Q: How does a binder grip a surface where oily leucines and a tryptophan lie among charged arginines and aspartates? That is the problem posed by this site on the PX domain of Autophagy-related protein 20 from Gibberella zeae.

The target sequence is: YENPKLSILITDAGKSIESGGRYIVYTIKTGDLEVRRRYSEFASLRDALTRLHPTLIVPPIPEKHTMADYAANPTNAKQDQQIIDLRKRMLAVFLNRCRRMEEIRTDGVWWRFFDPNASWS

The starting nanobody is: QVQLQESGGGLVQAGGSLRLSCAASGYISGTYARGWYRQAPGKEREFVAAIFPIDATKYADSVKGRFTISRDNAKNTVYLQMNSLKPEDTAVYYCAAGPGVGRNEIKYWGQGTQVTVSS

Predicted complex (target, then binder):
Amino acid sequence: YENPKLSILITDAGKSIESGGRYIVYTIKTGDLEVRRRYSEFASLRDALTRLHPTLIVPPIPEKHTMADYAANPTNAKQDQQIIDLRKRMLAVFLNRCRRMEEIRTDGVWWRFFDPNASWS
Amino acid sequence: QVQLQESGGGLVQAGGSLRLSCAASGYISGTYARGWYRQAPGKEREFVAAIFPIDATKYADSVKGRFTISRDNAKNTVYLQMNSLKPEDTAVYYCAAGPGVGRNEIKYWGQGTQVTVSS
């Protein structure tokens, strides 16, 4: 059981204003750090952690879900929000499981993900 | 612009202790590791210890159990407590900060402080 102040929260998930709604952006808070990340950035993080730590079982992330998947039926807006909320929770679980691994939290790739001033790819 | 300044180096007998300090001027990202490298004459600069956000720590095998890294965020200062010193710990110790702990990942280096351990 870790210090609760070190927990990672995803406090918001919604269409990116900067992209005109082309993707979902997640707002992530841990301690004093706050950063906004999209799904492809979570996928890039997981790929990097897997490559750098081939002996670790890196937790899974939910499968990719494009904006076309959300806009297929406008009468299903409530179901779309439920999917967004579920994926938000799943991504938070991924981050919090990674945080518990010493090999990951002593890796600079991990901490760059939480740096709002760093480019992430 | 960030400047790192080491202090606390000196001459000490084997088995003794020293505490190095690294004060930073200017802003260092809260996501950066802070740490120490050392370089003995004729050798490459080698990793000694680092402290990450939430006080996760990493040590070179040669110093585990003898050296302790810590920090005081209010003073923007990182410390290296060196106990049970050996002659092979003799080196210039450099303070370092960057997004990771590889030499190519260090953005800021200090000027170095000499540590000499006599037998």

A: In general, it must cover nonpolar surface without stranding polar groups. Here the structures are computed, and every statement about binding comes from a prediction, not a measurement. Numbering runs sequentially along each chain, without an antibody scheme. The starting design, our first running best, has no reliable modelled pose.

Q: Suppose the binder takes Thr31 to Ser and Arg34 to Ile in CDR1, with Glu105 to Ser in CDR3. What happens to binding?

A: It is predicted to weaken, so the start remains the running best. Neither design docks convincingly, leaving no contacts to explain the loss.

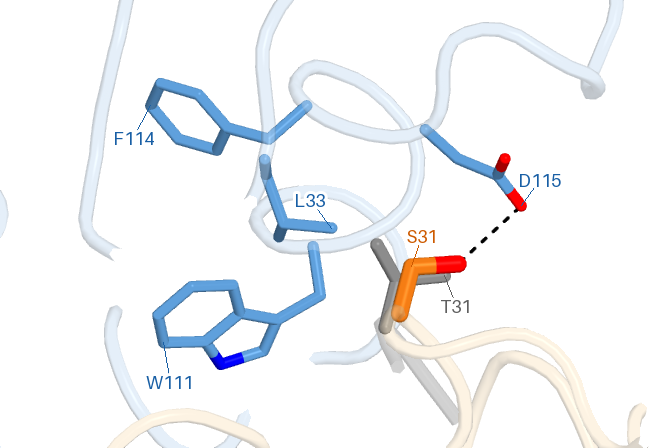
Binder Thr31 to Ser, with the old side chain gray, the new one orange, and target Leu33, Trp111, Phe114 and Asp115 blue. Each close-up shows one of several predicted models, with close polar atoms joined by dashes; the text goes by what most predictions agree on, which may be fewer bonds.

Q: What do you predict for Tyr32 to Asn in CDR1?

A: Probably no change in engagement, and it is dropped. Trading the aromatic ring for a small amide leaves the pose uncertain.

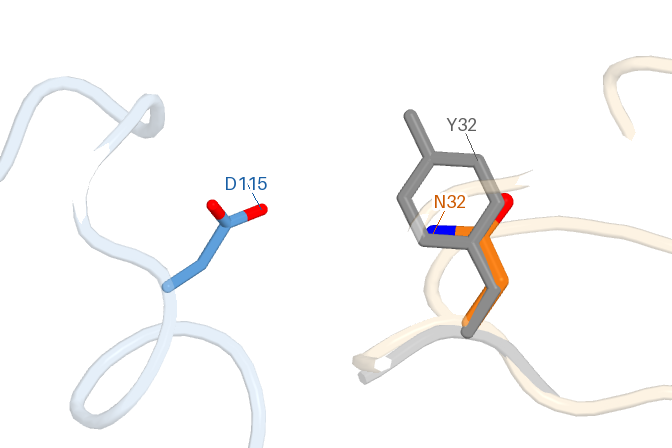
Binder Tyr32 to Asn, with target Asp115.

Q: Does Ile54 to Leu in CDR2 make the binder stickier?

A: Yes, it is predicted to be stickier, and this variant becomes the running best. A credible pose appears, with Leu54 against target Leu6 and Trp111. The two side chains are isomers, so shape is the likely reason: branching farther from the backbone may fit this patch better.

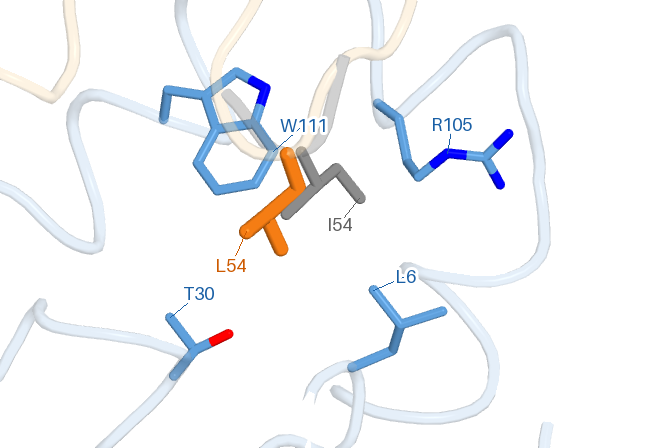
Binder Ile54 to Leu, with target Leu6, Thr30, Arg105 and Trp111.

Q: Your verdict on Lys58 to Thr in CDR2?

A: Neutral in the prediction, so lysine stays. Either residue rests against target Thr106, suggesting that this contact needs no charge. CDR1 gains hydrogen bonds to target Arg112 and Asp115, without evident benefit.

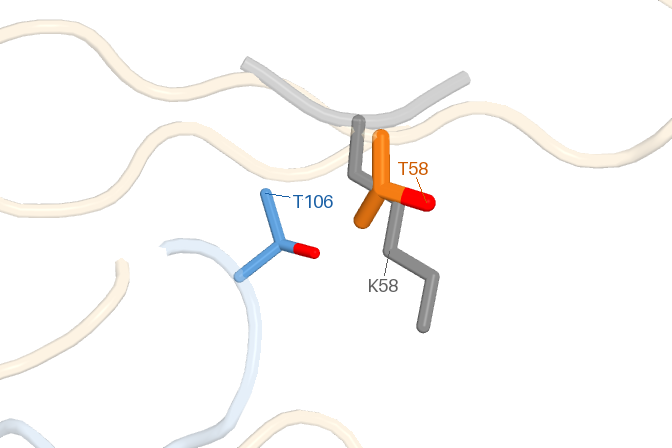
Binder Lys58 to Thr, with target Thr106.

Q: Suppose Thr31 to Ile comes with Glu105 to Arg and Lys107 to Thr in CDR3. What happens?

A: Little change in binding is expected, and none is kept. Thr31 touches target Leu33, Trp111 and Asp115, hydrogen bonding to the aspartate; isoleucine, lacking a hydroxyl, holds no lasting contact. Neither CDR3 position engages before or after. The pose shifts, parting binder Pro99 from target Arg112, but binder Tyr32 meets target Gly108 and Trp111, and binder Ser29 bonds to the target's Asn117 backbone, perhaps compensating.

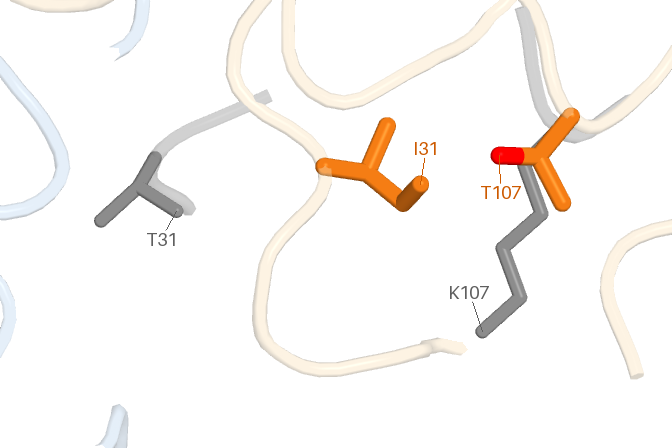
Binder Thr31 to Ile and Lys107 to Thr, with the old binder overlaid on the new pose and no target residue close enough to draw.

Q: Predict the consequence of Arg103 to Pro in CDR3.

A: Engagement is expected to stay about the same, so arginine remains. Neither residue holds on to the target. Elsewhere, binder Leu54 and Asp55 gain backbone hydrogen bonds with target Tyr1, possibly offset by Asp55 nearing the similarly charged target Glu2.

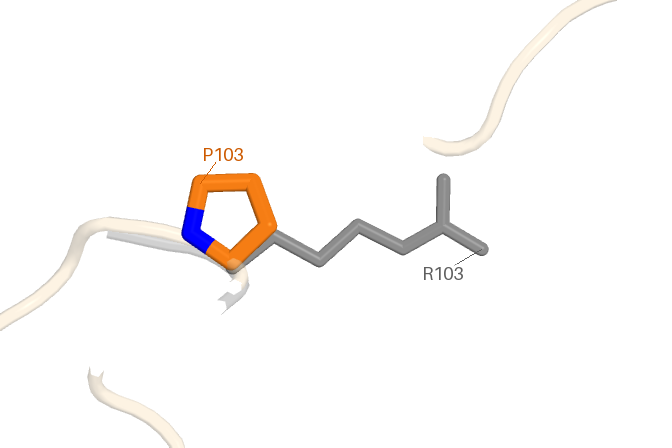
Binder Arg103 to Pro, with no target residue within drawing range.

Q: Is the binder stickier with Phe52 to Ser in CDR2?

A: No, it is predicted to be far less sticky, and phenylalanine stays. Its ring lies against target Thr106, Asp107 and Trp111, whereas the serine variant has no dependable pose. A small polar side chain presumably cannot replace that broad surface.

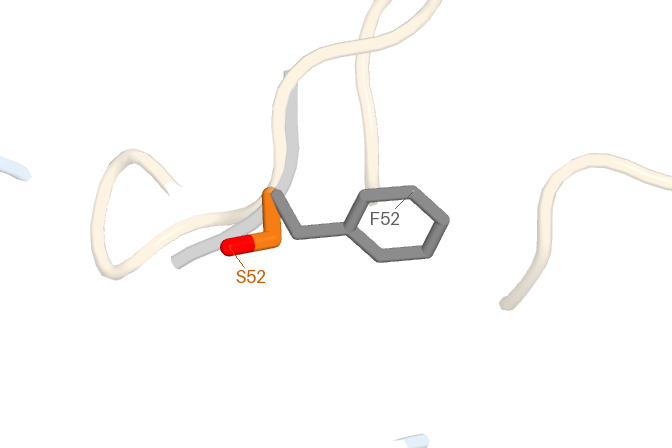
Binder Phe52 to Ser, with the old binder overlaid on the new pose and no target residue near enough to show.

Q: Verdict on Thr57 to Arg in CDR2, with Pro99 to Thr and Gly100 to Tyr in CDR3?

A: Strongly detrimental as modelled, and rejected. In the running best, Pro99 leans on target Arg112, Thr57 grazes target Glu102 and Thr106, and Gly100 brushes target Gly108. The variant cannot be placed reliably. Added bulk or lost proline rigidity could be responsible, but their effects cannot be separated.

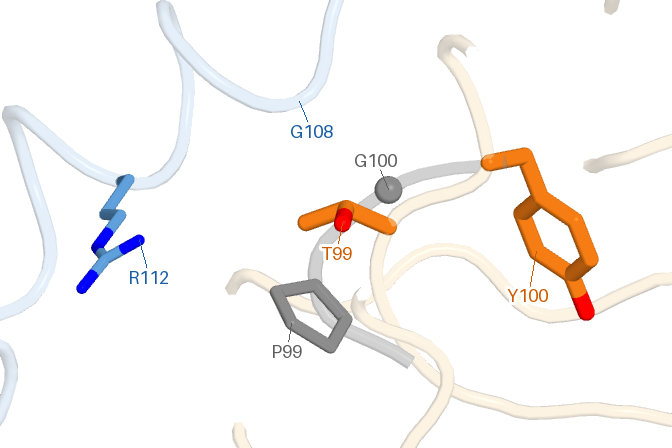
Binder Pro99 to Thr and Gly100 to Tyr, with target Gly108 and Arg112.

Q: Suppose Ala56 to Asp and Thr57 to His enter CDR2, alongside Glu105 to Tyr. How does binding respond?

A: It is predicted to weaken greatly, so the running best stands. Ala56 sits against target Arg105, Thr57 makes only glancing contact, and binder Glu105 has no steady partner. Afterwards, no convincing pose remains. Aspartate might seem a natural match for arginine, but burying its charge may be costly; the other substitutions could also be to blame.

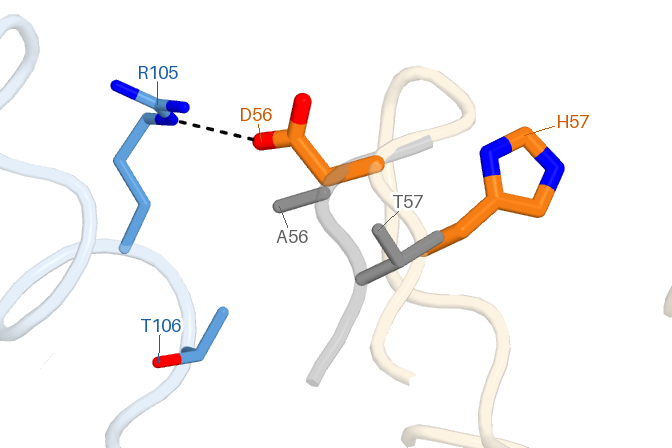
Binder Ala56 to Asp and Thr57 to His, with target Arg105 and Thr106.

Q: What is your prediction for Thr31 to Ile, Pro53 to Phe and Gly102 to Phe, one in each CDR?

A: Weaker predicted engagement, and all are dropped. Position 31 again loses its contacts, including the hydrogen bond to target Asp115, and binder Pro99 leaves target Arg112. Phe53 keeps proline's contact with target Trp111 and adds Leu33, binder Tyr32 gains packing, and position 102 stays unengaged. Since Ile31 also appears in a neutral variant, it cannot simply take the blame.

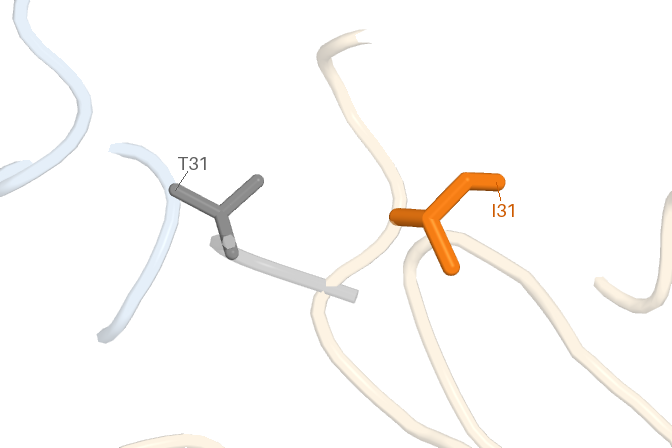
Binder Thr31 to Ile, with the old binder overlaid on the new pose and no target residue within drawing range.

Q: Do Gly30 to Ser and Thr31 to Ser in CDR1, plus Val101 to Thr in CDR3, make the binder stickier?

A: No, probably less sticky, though this prediction is uncertain, and none is kept. Ser31 retains the hydrogen bond to target Asp115 but loses Leu33 and Trp111, perhaps for want of threonine's methyl group. Ser30 gains only a light touch on target Leu33, and position 101 remains free.

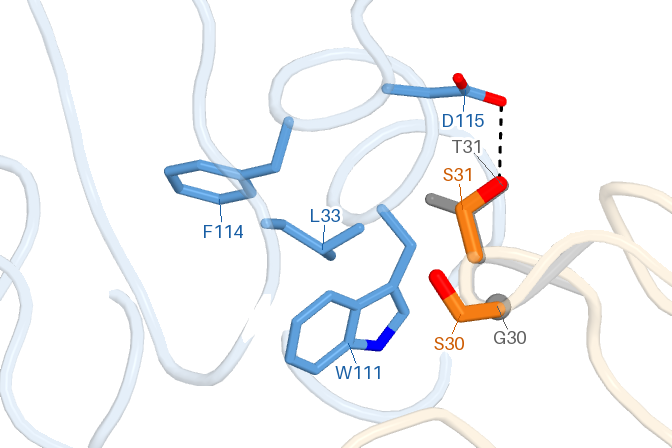
Binder Thr31 to Ser and Gly30 to Ser, with target Leu33, Trp111, Phe114 and Asp115.

Q: Verdict on Gly102 to Pro, Glu105 to Arg and Lys107 to Thr in CDR3?

A: Predicted to be detrimental, and set aside. None of the original residues contacts the target steadily, but the binder's new Arg105 approaches target Arg112, bringing positive charges together. That repulsion, or proline constraining the loop, may outweigh a new hydrogen bond from binder Ser29 to target Asp115. The same substitutions at 105 and 107 occur in a neutral variant, so any cost from them seems to depend on context.

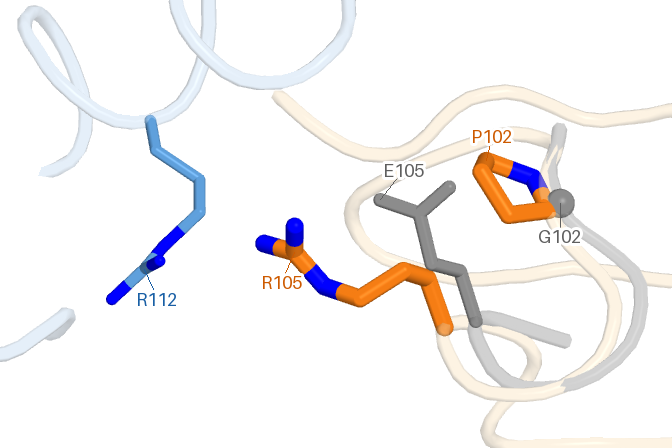
Binder Glu105 to Arg and Gly102 to Pro, with target Arg112.

Q: Suppose Ala56 to Val is introduced. What happens to binding?

A: It is predicted to improve greatly, and Val56 joins Leu54 in the running best. Alanine reaches only target Arg105, while valine also reaches Trp111. Its extra methyl groups plausibly fill space beside the indole ring without burying a charge. Binder Ser29 also gains a hydrogen bond to target Asp115.

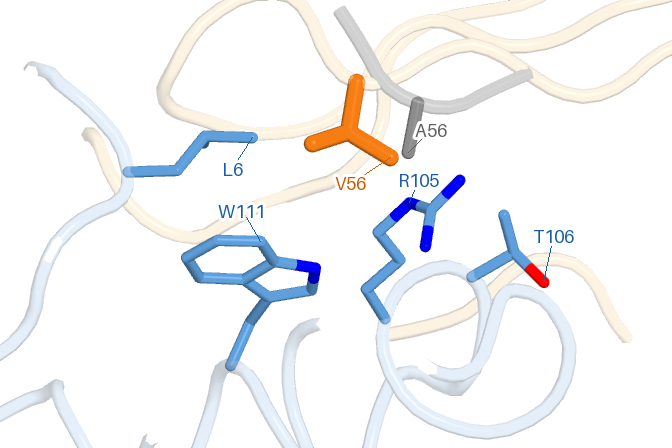
Binder Ala56 to Val, with target Leu6, Arg105, Thr106 and Trp111.

Q: Predict the effect of Asn104 to Ser in CDR3.

A: No real change in engagement is expected, and the running best stands. Neither small polar residue makes lasting contact with the target.

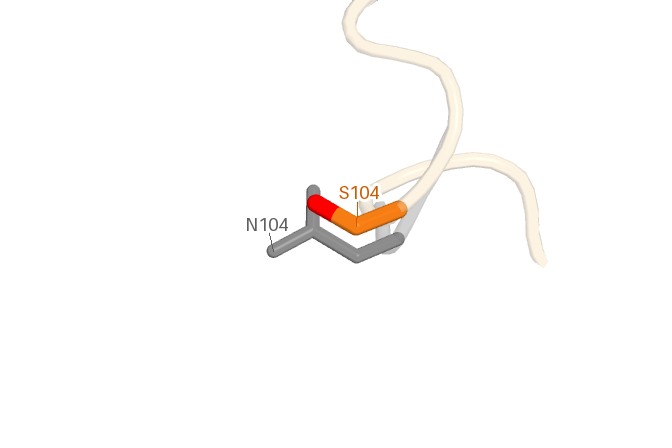
Binder Asn104 to Ser, with no target residue close enough to draw.

Q: Is the binder stickier with Val101 to Thr, Gly102 to Arg and Asn104 to Ser together?

A: Yes, stickier by prediction, and all three enter the running best. Where glycine has no partner, Arg102 lies against target Leu52 and forms a salt bridge with target Asp107. Position 101 still just skims target Thr106, and 104 stays free. The contacts point toward arginine, though no variant isolates it. The gain comes despite binder Glu105 now sitting near the negative target Asp107.

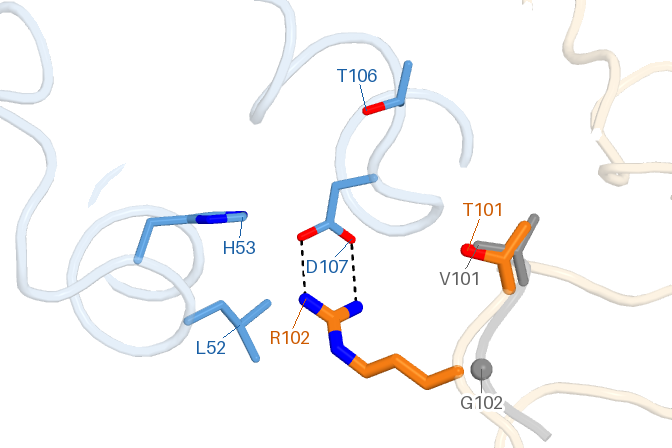
Binder Gly102 to Arg and Val101 to Thr, with target Leu52, His53, Thr106 and Asp107.

Q: Verdict on Leu54 to Gln?

A: Neutral as computed, so leucine stays. Leucine contacts target Leu6, Thr30 and Trp111; glutamine keeps Leu6 and Trp111 and hydrogen bonds to Thr30 and its backbone. Unlike isoleucine, both are unbranched at the first side-chain carbon, which suggests that shape matters more here than oiliness.

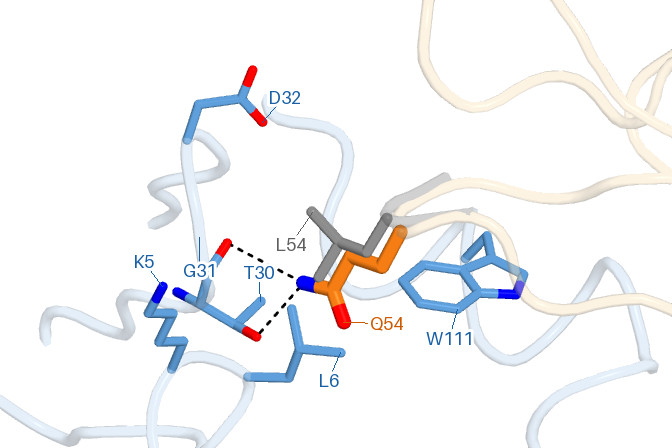
Binder Leu54 to Gln, with target residues including Leu6, Thr30 and Trp111.

Q: Which design is best overall?

A: The one carrying Ile54 to Leu, Ala56 to Val, Val101 to Thr, Gly102 to Arg and Asn104 to Ser. It is predicted to bind far better than the start, with a confidently modelled interface.

Its sequence is: QVQLQESGGGLVQAGGSLRLSCAASGYISGTYARGWYRQAPGKEREFVAAIFPLDVTKYADSVKGRFTISRDNAKNTVYLQMNSLKPEDTAVYYCAAGPGTRRSEIKYWGQGTQVTVSS

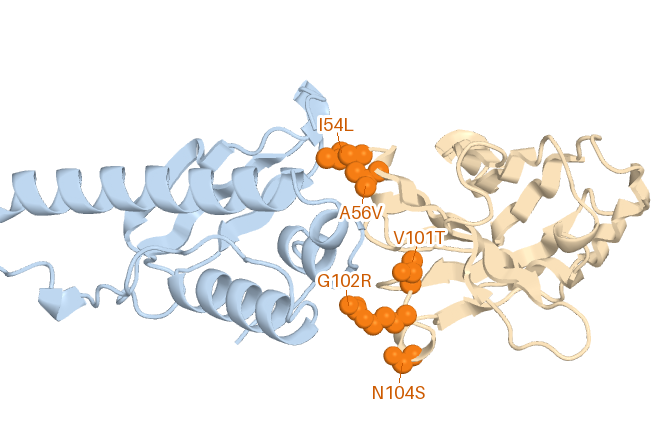
The whole final complex, with the target pale blue, the binder pale orange and side chains that differ from the start as orange spheres.

Q: What does this target want from a binder?

A: The predictions favor a CDR2 gathered around target Trp111: an aromatic ring at binder position 52, proline at 53, leucine or glutamine at 54, and a compact nonpolar valine at 56. Position 58 accepts lysine or threonine against target Thr106.

Around that core, they favor binder Thr31 hydrogen bonding to target Arg112 and Asp115, binder Pro99 against target Arg112, and probably a long positive side chain at 102 to reach target Asp107.

They argue against serine at binder position 52 and isoleucine at 54. With less certainty, because these substitutions come in groups, they also discourage aspartate at 56, bulky residues at 57 and 100, replacing Pro99, and bringing a positive charge beside target Arg112.